# Reshaping a minibinder for the copper chaperone PCu(A)C

The target, PCu(A)C from Pseudomonadota: MKSHSMIAMLALAFMATGIRNVPAAAPAQLRIEAPWARETAEGQRDGGGFMTIVNDGKSADQLVAASSPVSAEVQIHTVQLENGMMRMRELPEGIAIPAQGRVELKPRSLHIMFIKLQRPLRAGEKVPVTLKFRAGGEQTVMMEVRAMAASMMSPMPAPPAK

The starting design, a 92-residue minibinder: ETIEEALARYFGPKDARSLVRALRKLHREARALRASDEDLREDIDELLRGFGSPDLGIGPNALDDASDEEIAEKLRAADELIDEILRFLGVR

In silico complex, binder last:
């Protein structure tokens, strides 16, 4: 029979189609990669947080807010070049995360900022941050605190998985 | 004038003391990573942003109501201070 082989091929095609058609109630499938914060000095009031946000879903989403118990407020910031000068500005509408896309929050670019830290951030500790997405809801990630010079490692690719 | 006195004009004496310690630590780390001078300069700028100084245009909202001329003056002052920090660290 051709029908046994055709049924197997149709089943594989149906399974592949079914896998791509994920009508789940979550319109975006958000993953947070490499969440980290920069170590702060004694007396430093504000700190930086970074990550990559990956949207594997077919619907766009938006990071609209963030919070952490380590600071009074967490703001979403961008850096824009204006008249040859870099200018940091809060993004009150947050960061759009395109469907099937990714957005990188990194030093000197899009990032979150811990405003009025309650305590210093020490290299090696983990800091909880709750991210609020317009469609995807809330996710809490544990940000690794890295040494102050961590942004100077950007020319090297990320190390392979341990 | 010591680097601590220069920092104290913009950040106050307590924060200036903390900044000197942090700058030496940052420089030590940068050397261990063989970071470029430009990378170090950028991290110094980021460290200063964490403390904030209206007179240097550093920190959240530090430039919100400033004219273009005031912004340029503040950013020049910040660049000059970072150059002085680099000299203190022996990079320049």
């Amino acid at each position: 029979m051709k029908s046994h082989s055709m049924i197997a091929m149709l089943a594989l095609a149906f399974m592949a189609t079914g896998i791509r058609n994920v009508p789940a109630a979550a319109p975006a499938q958000l993953r947070i990669e490499a969440p980290w914060a920069r170590e702060t000095a004694e007396g430093q009031r504000d700190g930086g947080g970074f990550m990559t946000i990956v949207n594997d879903g077919k619907s766009a989403d938006q990071l609209v807010a963030a919070s952490s118990p380590v600071s009074a407020e967490v703001q979403i910031h961008t850096v824009q070049l204006e008249n040859g000068m870099m200018r940091m500005r809060e993004l009150p509408e947050g960061i759009a995360i395109p469907a099937q896309g990714r957005v990188e929050l990194k030093p000197r670019s899009l990032h979150i900022m811990f405003i009025k830290l309650q305590r210093p951030l020490r290299a090696g500790e983990k800091v909880p941050v709750t991210l609020k997405f317009r469609a995807g809801g809330e996710q809490t990630v544990m940000m690794e605190v890295r040494a102050m010079a961590a942004s100077m490692m950007s020319p090297m690719p990320a190390p392979p998985a341990k | 004038e010591t680097i601590e006195e220069a920092l104290a004009r913009y950040f106050g004496p307590k924060d200036a003391r903390s900044l000197v310690r942090a700058l030496r630590k940052l420089h030590r780390e940068a050397r261990a990573l063989r970071a470029s001078d430009e990378d170090l300069r950028e991290d110094i700028d980021e460290l200063l942003r964490g403390f904030g100084s209206p007179d240097l245009g550093i920190g959240p909202n530090a430039l919100d109501d400033a004219s273009d001329e005031e912004i340029a003056e503040k950013l020049r002052a910040a660049d000059e201070l970072i150059d002085e920090i680099l000299r203190f660290l022996g990079v320049r």

The binder's second helix runs past the target's Glu39 to Arg45 loop and a short helix spanning Met148 to Met152. Its third helix meets the target's Arg38, Arg108 and Met88, and its fourth rests on Met85.

All structures and binding effects here come from computation, not measurement. Each mutant is built on the best design so far, called the reference, and compared with it.

## Leucine 40 to glutamate, glutamate 42 to tyrosine, aspartate 68 to glutamate

Following these three changes, the binder is predicted to bind far less tightly, and they are dropped. In the reference, its Glu42 forms a salt bridge with the target's Arg108, while Leu40 and Asp68 only graze the target's Met152 and Asn83. The mutant cannot be placed reliably on the target. Losing the bridge or putting a charge in place of a leucine could each hurt, but their effects cannot be separated.

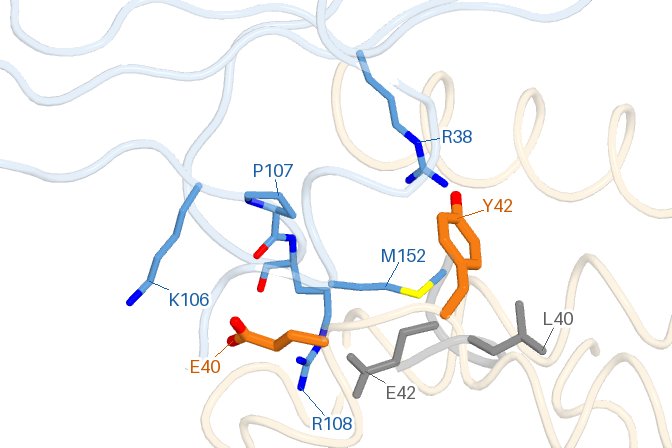
Glutamate 42 to tyrosine and leucine 40 to glutamate, overlaid on the earlier complex near the target's Arg38, Arg108 and Met152, with old side chains gray, new ones orange and target residues blue. In every panel, a dashed line is a polar contact in that particular model; a bond that most other predictions lack is treated as absent in the text.

## Leucine 40 to valine, glycine 50 to serine, leucine 75 to valine

With these changes in, predicted affinity worsens, so the reference stands. The binder's Gly50 makes backbone hydrogen bonds with the target's Arg45 and Asp46; serine instead touches and hydrogen bonds to Gln44. Both valines keep their leucines' partners, though the binder's Ala72 leaves the target's Met85. The lost backbone pairing is a plausible cause, but the valines may contribute.

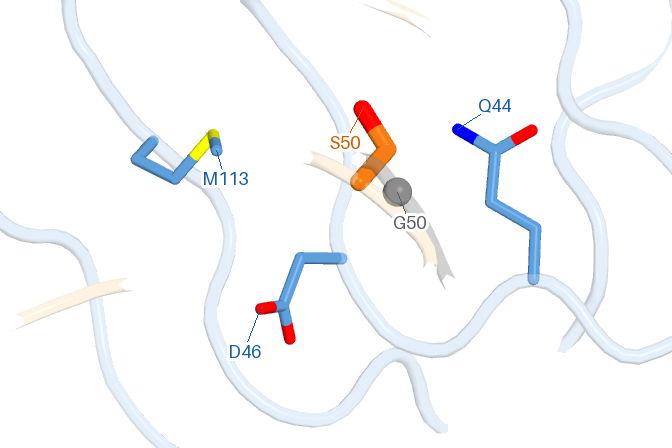
Glycine 50 to serine, with the target's Gln44, Asp46 and Met113.

## Leucine 33 to alanine

The change is leucine 33 to alanine, and the modelled hold is about the same. On the binder's second helix, Leu33 lies against the target's Ala149 and Met153, whereas alanine only brushes Met153. This patch apparently contributes little. With no gain, leucine stays.

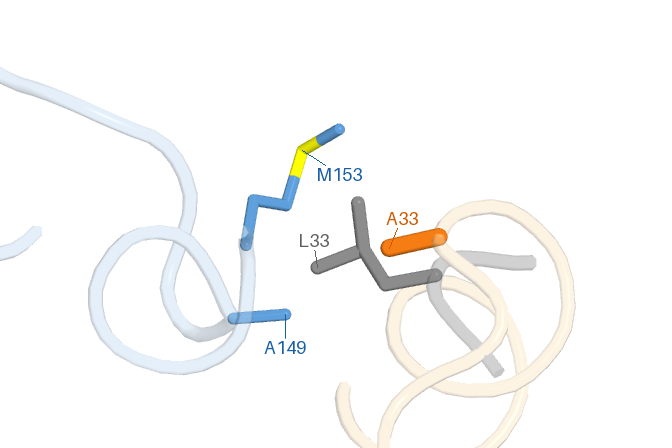
Leucine 33 to alanine, with the target's Ala149 and Met153.

## Glutamate 29 to tyrosine

Owing to this change, the predicted complex weakens sharply, and glutamate is retained. The binder's Glu29 sits near the like charge of the target's Glu39, but also hydrogen bonds to the backbone of Met148 and Ala149. With tyrosine, no dependable binding arrangement emerges. Those hydrogen bonds may outweigh the repulsion, or the ring may not fit.

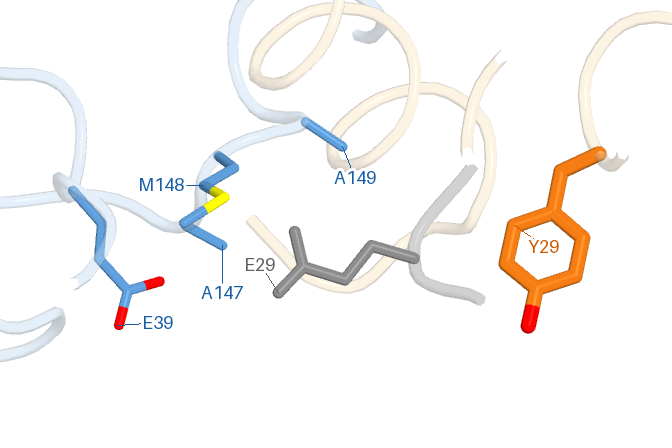
Glutamate 29 to tyrosine, overlaid on the earlier complex beside the target's Glu39, Met148 and Ala149.

## Alanine 30 to aspartate

After this change, the binder is expected to bind about as tightly as the reference, which stays. Its Ala30 touches the target's Met152, while aspartate just skims Ala149. The binder's Ala35 and Asp39 also leave Met152, and Leu63 loses a backbone hydrogen bond to the target's Arg87. The contacts do not explain why this costs so little.

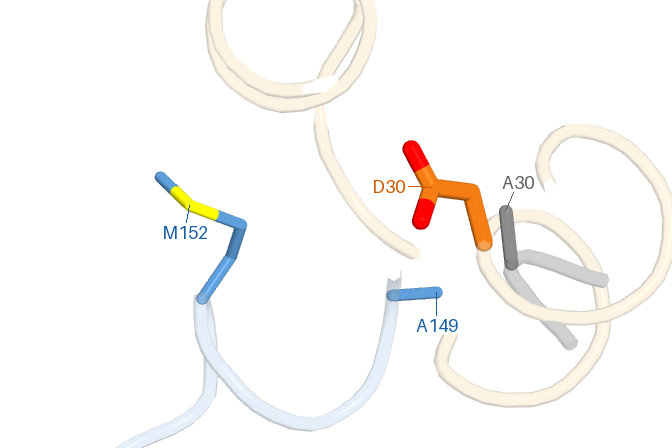
Alanine 30 to aspartate, with the target's Ala149 and Met152.

## Glutamate 46 to phenylalanine

With phenylalanine at position 46, predicted affinity improves, and this mutant becomes the reference. On the binder's third helix, Glu46 forms a salt bridge with the target's Arg38 and touches Pro107. Phenylalanine keeps contact with Arg38 and reaches Gly48, Phe50, His111 and Met113. Covering this partly hydrophobic strand surface with a ring seems worth more than the charge pair.

Nearby, the binder's Asp45 and Asp79 pick up the target's Met86 and Met85, respectively. Its Ile71 and Ala72 leave Met85, and Leu63 loses its hydrogen bond to Arg87.

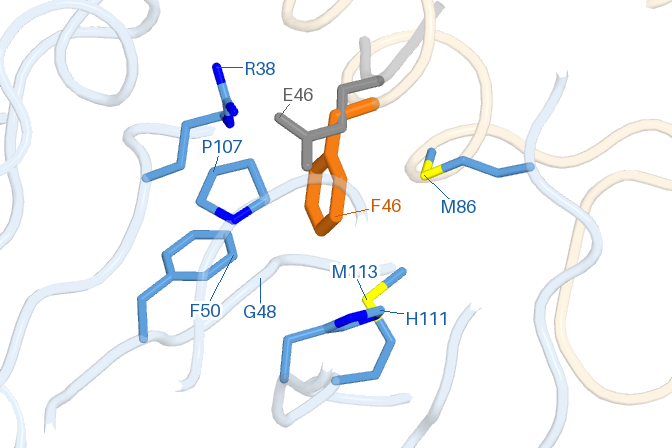
Glutamate 46 to phenylalanine, with the target's Arg38, Gly48, Phe50, His111 and Met113.

## Leucine 26 to isoleucine, phenylalanine 51 to isoleucine, aspartate 79 to arginine

These three changes leave the modelled hold far looser, and none is kept. In the reference, the binder's Leu26 meets the target's Met148 and Ala149, and Asp79 meets Met85. The binder's Phe51 covers the target's Ala41, Gly43 and Gln44, with a backbone hydrogen bond to Arg45. The mutant has no trustworthy placement. Isoleucine branches close to the backbone and may fit either site poorly, though no single change can be blamed.

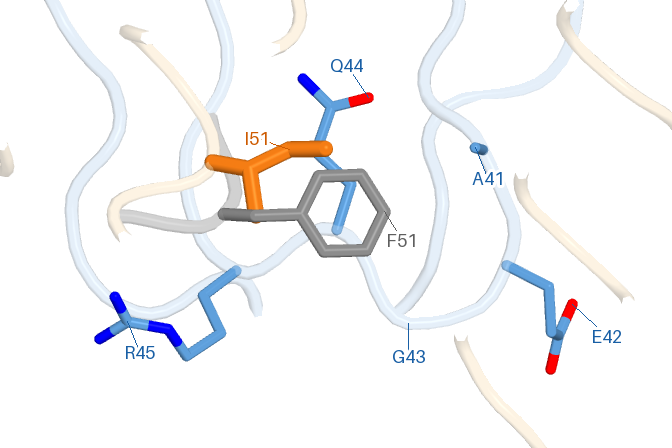
Phenylalanine 51 to isoleucine, with the target's loop from Ala41 to Arg45.

## Aspartate 79 to glutamine

With this change, the predicted complex holds much as before. On the binder's fourth helix, aspartate and glutamine both rest against the target's Met85, so the negative charge appears unnecessary. The reference keeps aspartate.

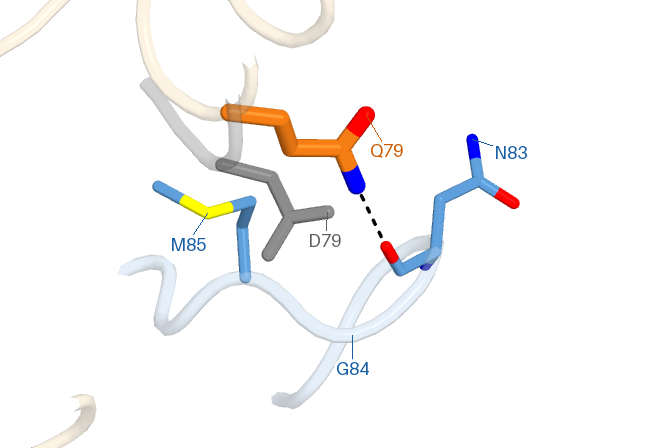
Aspartate 79 to glutamine, with the target's Asn83, Gly84 and Met85.

## Glycine 50 to tyrosine

Following this change, the binder is predicted to bind much less tightly, so glycine stays. The backbone hydrogen bonds to the target's Arg45 and Asp46 vanish, tyrosine finds no lasting partner, and the binder shifts. Its Asp43 gains a salt bridge with the target's Arg108, but its Asp39, Asp45 and Phe46 lose the target's Met152, Met86 and Gly48, respectively. Together with the serine mutant, this suggests the close backbone approach leaves little room for a side chain.

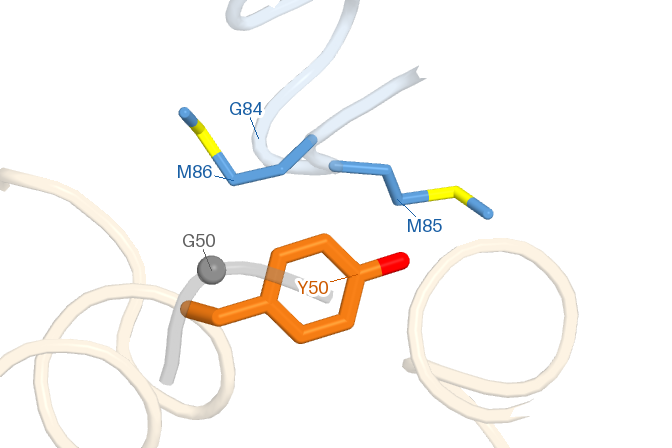
Glycine 50 to tyrosine, with the old binder overlaid on the new arrangement near the target's Gly84, Met85 and Met86.

## Aspartate 45 to glutamine

With glutamine at position 45, computed affinity is maintained, and the reference stands. The binder's Asp45 touches the target's Met86; the longer glutamine also reaches Met85 and hydrogen bonds to the Met86 backbone. The binder's Glu29 gains contact with the target's Ala149, and Asp39 pairs with Arg108. Extra contacts do not necessarily add up to a better design.

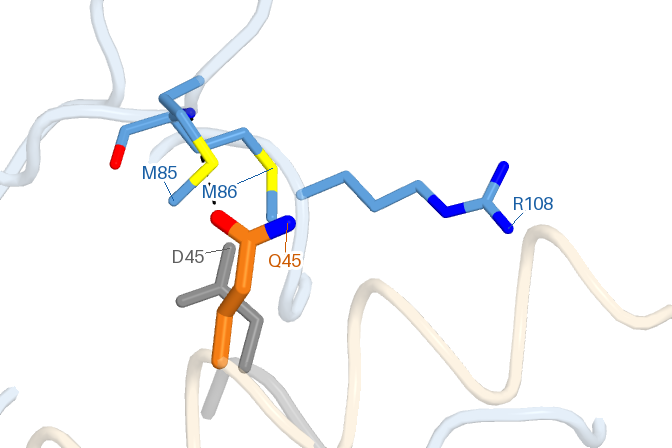
Aspartate 45 to glutamine, with the target's Met85, Met86 and Arg108.

## Isoleucine 58 to phenylalanine

The change is isoleucine 58 to phenylalanine, and the modelled hold is tighter, making this the new reference. Neither side chain in this binder loop makes steady contact with the target, so the interface offers no explanation. The ring might support the binder's own fold, but that is a guess.

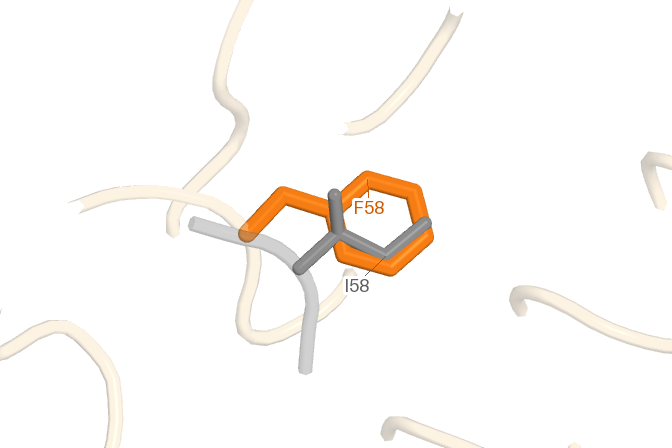
Isoleucine 58 to phenylalanine, with no target residue close enough to draw.

## Glutamate 38 to aspartate, aspartate 43 to histidine, arginine 49 to tryptophan

Owing to these changes, the predicted complex strengthens, and all three carry forward. They lie along the binder's third helix. Position 38 trades a salt bridge with the target's Arg108 for a backbone hydrogen bond to it. Position 43 gives up a hydrogen bond to the target's Ser151 and nestles against Arg38, Met148 and Met152. The binder's Arg49 touches the target's Met88 and hydrogen bonds to the Met86 backbone; tryptophan instead spreads across Asp46, His77, Met88, Met113 and Ile115.

Meanwhile, the binder's Glu42 switches its salt bridge from the target's Arg108 to Arg38, and Leu26 moves from Ala149 to Met152. The binder's Glu29 gains contact with the target's Ala149 but loses its hydrogen bond to Met148. Rings plausibly suit this methionine-rich surface, though the credit belongs to the set.

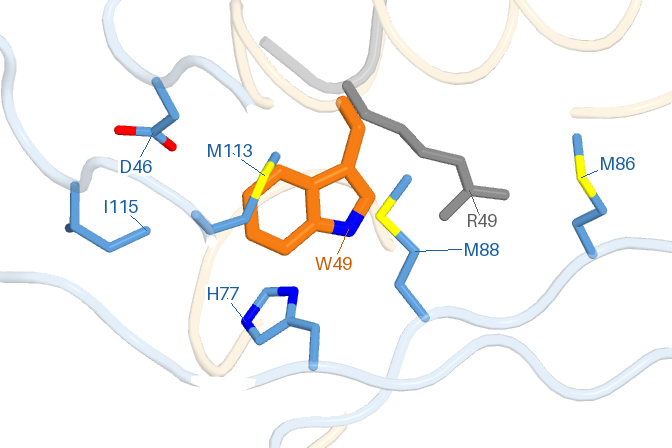
Arginine 49 to tryptophan, with the target's Asp46, His77, Met88, Met113 and Ile115.

## Leucine 63 to isoleucine

After this change, the binder is expected to bind about as tightly as before. Both isomers reach from a binder loop to lie against the target's Arg87, which seems indifferent to their branching. Leucine stays.

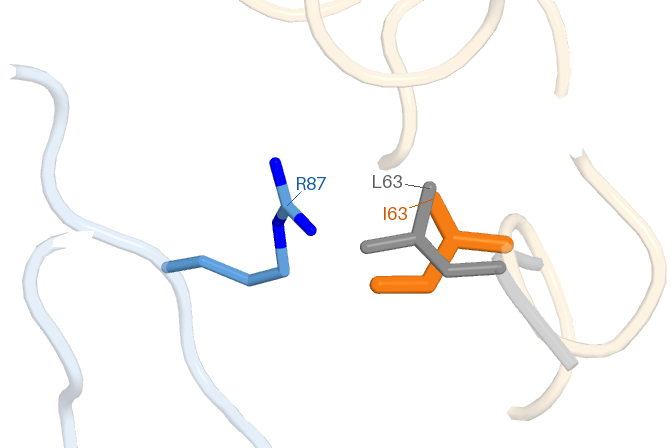
Leucine 63 to isoleucine, with the target's Arg87.

## Arginine 21 to asparagine, glycine 50 to tyrosine, phenylalanine 51 to serine

With these changes in, predicted affinity falls steeply, and the reference stands. The binder's Arg21 normally pairs with the target's Glu42, while Gly50 and Phe51 hold the target's Ala41 to Asp46 stretch. The mutant yields no convincing complex. Tyrosine 50 was already damaging alone and may be enough to explain this, leaving the other effects unknown.

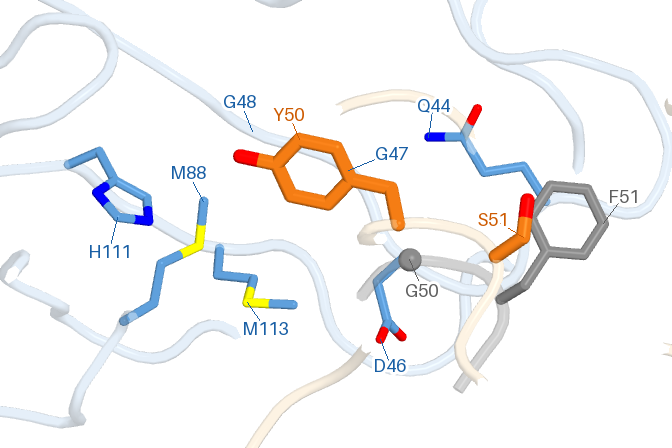
Glycine 50 to tyrosine and phenylalanine 51 to serine, with target residues including Gln44, Asp46, Met88 and Met113.

## Glutamate 42 to arginine

This change makes the modelled hold much looser, and it is dropped. The binder's Glu42 forms a salt bridge with the target's Arg38 and touches Met86 and Arg108. Arginine loses the bridge and brings a like charge up to Arg108. The binder's Asp38 also loses its hydrogen bond there, and its Leu26 and His43 leave the target's Met148. As the earlier tyrosine mutant hinted, this positive patch probably calls for an acid.

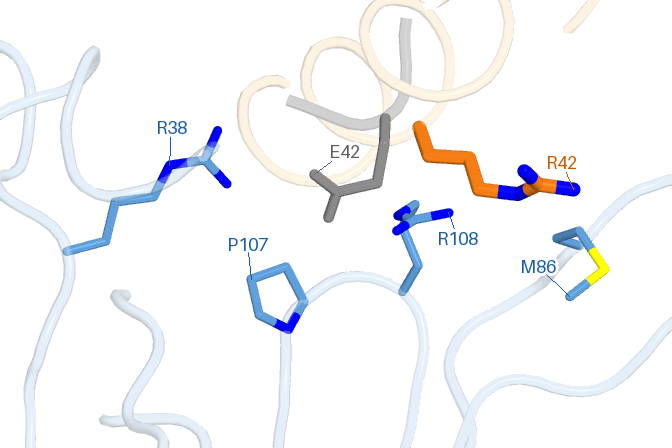
Glutamate 42 to arginine, with the target's Arg38, Met86 and Arg108.

## Arginine 21 to lysine

With this change, the predicted complex is about as stable as before, so arginine stays. The binder's Arg21 bridges to the target's Glu42, while lysine makes no consistent contact, and the binder's Phe46 slips off the target's Gly47. This salt bridge appears dispensable.

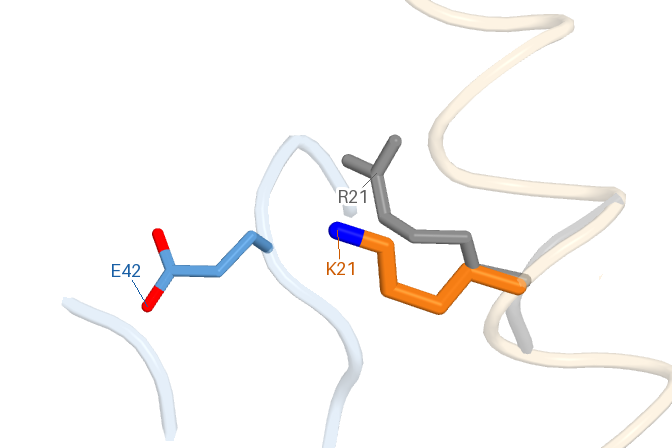
Arginine 21 to lysine, with the target's Glu42.

## What this target wants

The best design overall carries Asp38, His43, Phe46, Trp49 and Phe58. It is predicted to bind far better than the starting design, with a confidently modelled interface.

Its sequence: ETIEEALARYFGPKDARSLVRALRKLHREARALRASDDDLREHIDFLLWGFGSPDLGFGPNALDDASDEEIAEKLRAADELIDEILRFLGVR

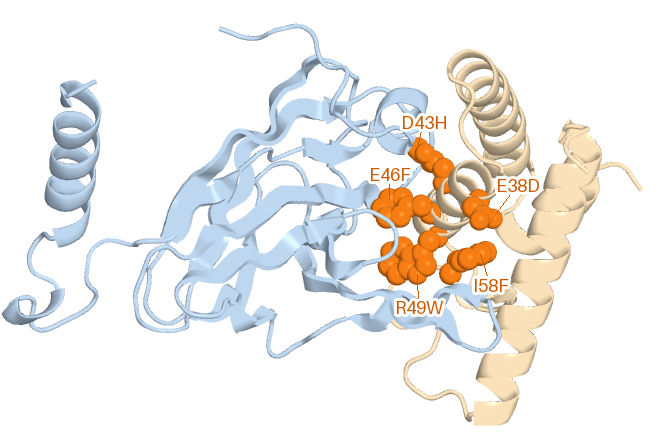
The final complex, with the target pale blue, the binder pale orange and side chains that differ from the start as orange spheres.

The predictions favor a third helix that lays rings on the target's strands. Phenylalanine at binder position 46 helps alone, covering the target's Phe50, His111 and Met113. Trp49 and His43 extend the packing, though their support comes only as a group with Asp38. The binder's Phe58 helps without any steady target contact.

They also favor keeping the binder's Glu42 facing the target's Arg38 and Arg108, Glu29 against the backbone at Ala149, and Gly50 paired with the backbone of Arg45 and Asp46. The binder's Leu26 and Phe51 look worth preserving as hydrophobic contacts, although neither was changed alone. Binder positions 21, 30, 33, 45, 63 and 79 each tolerate the single change tried there.

On these predictions, avoid a positive charge at binder position 42, a bulky ring at 29, and a side chain at 50, especially a large one.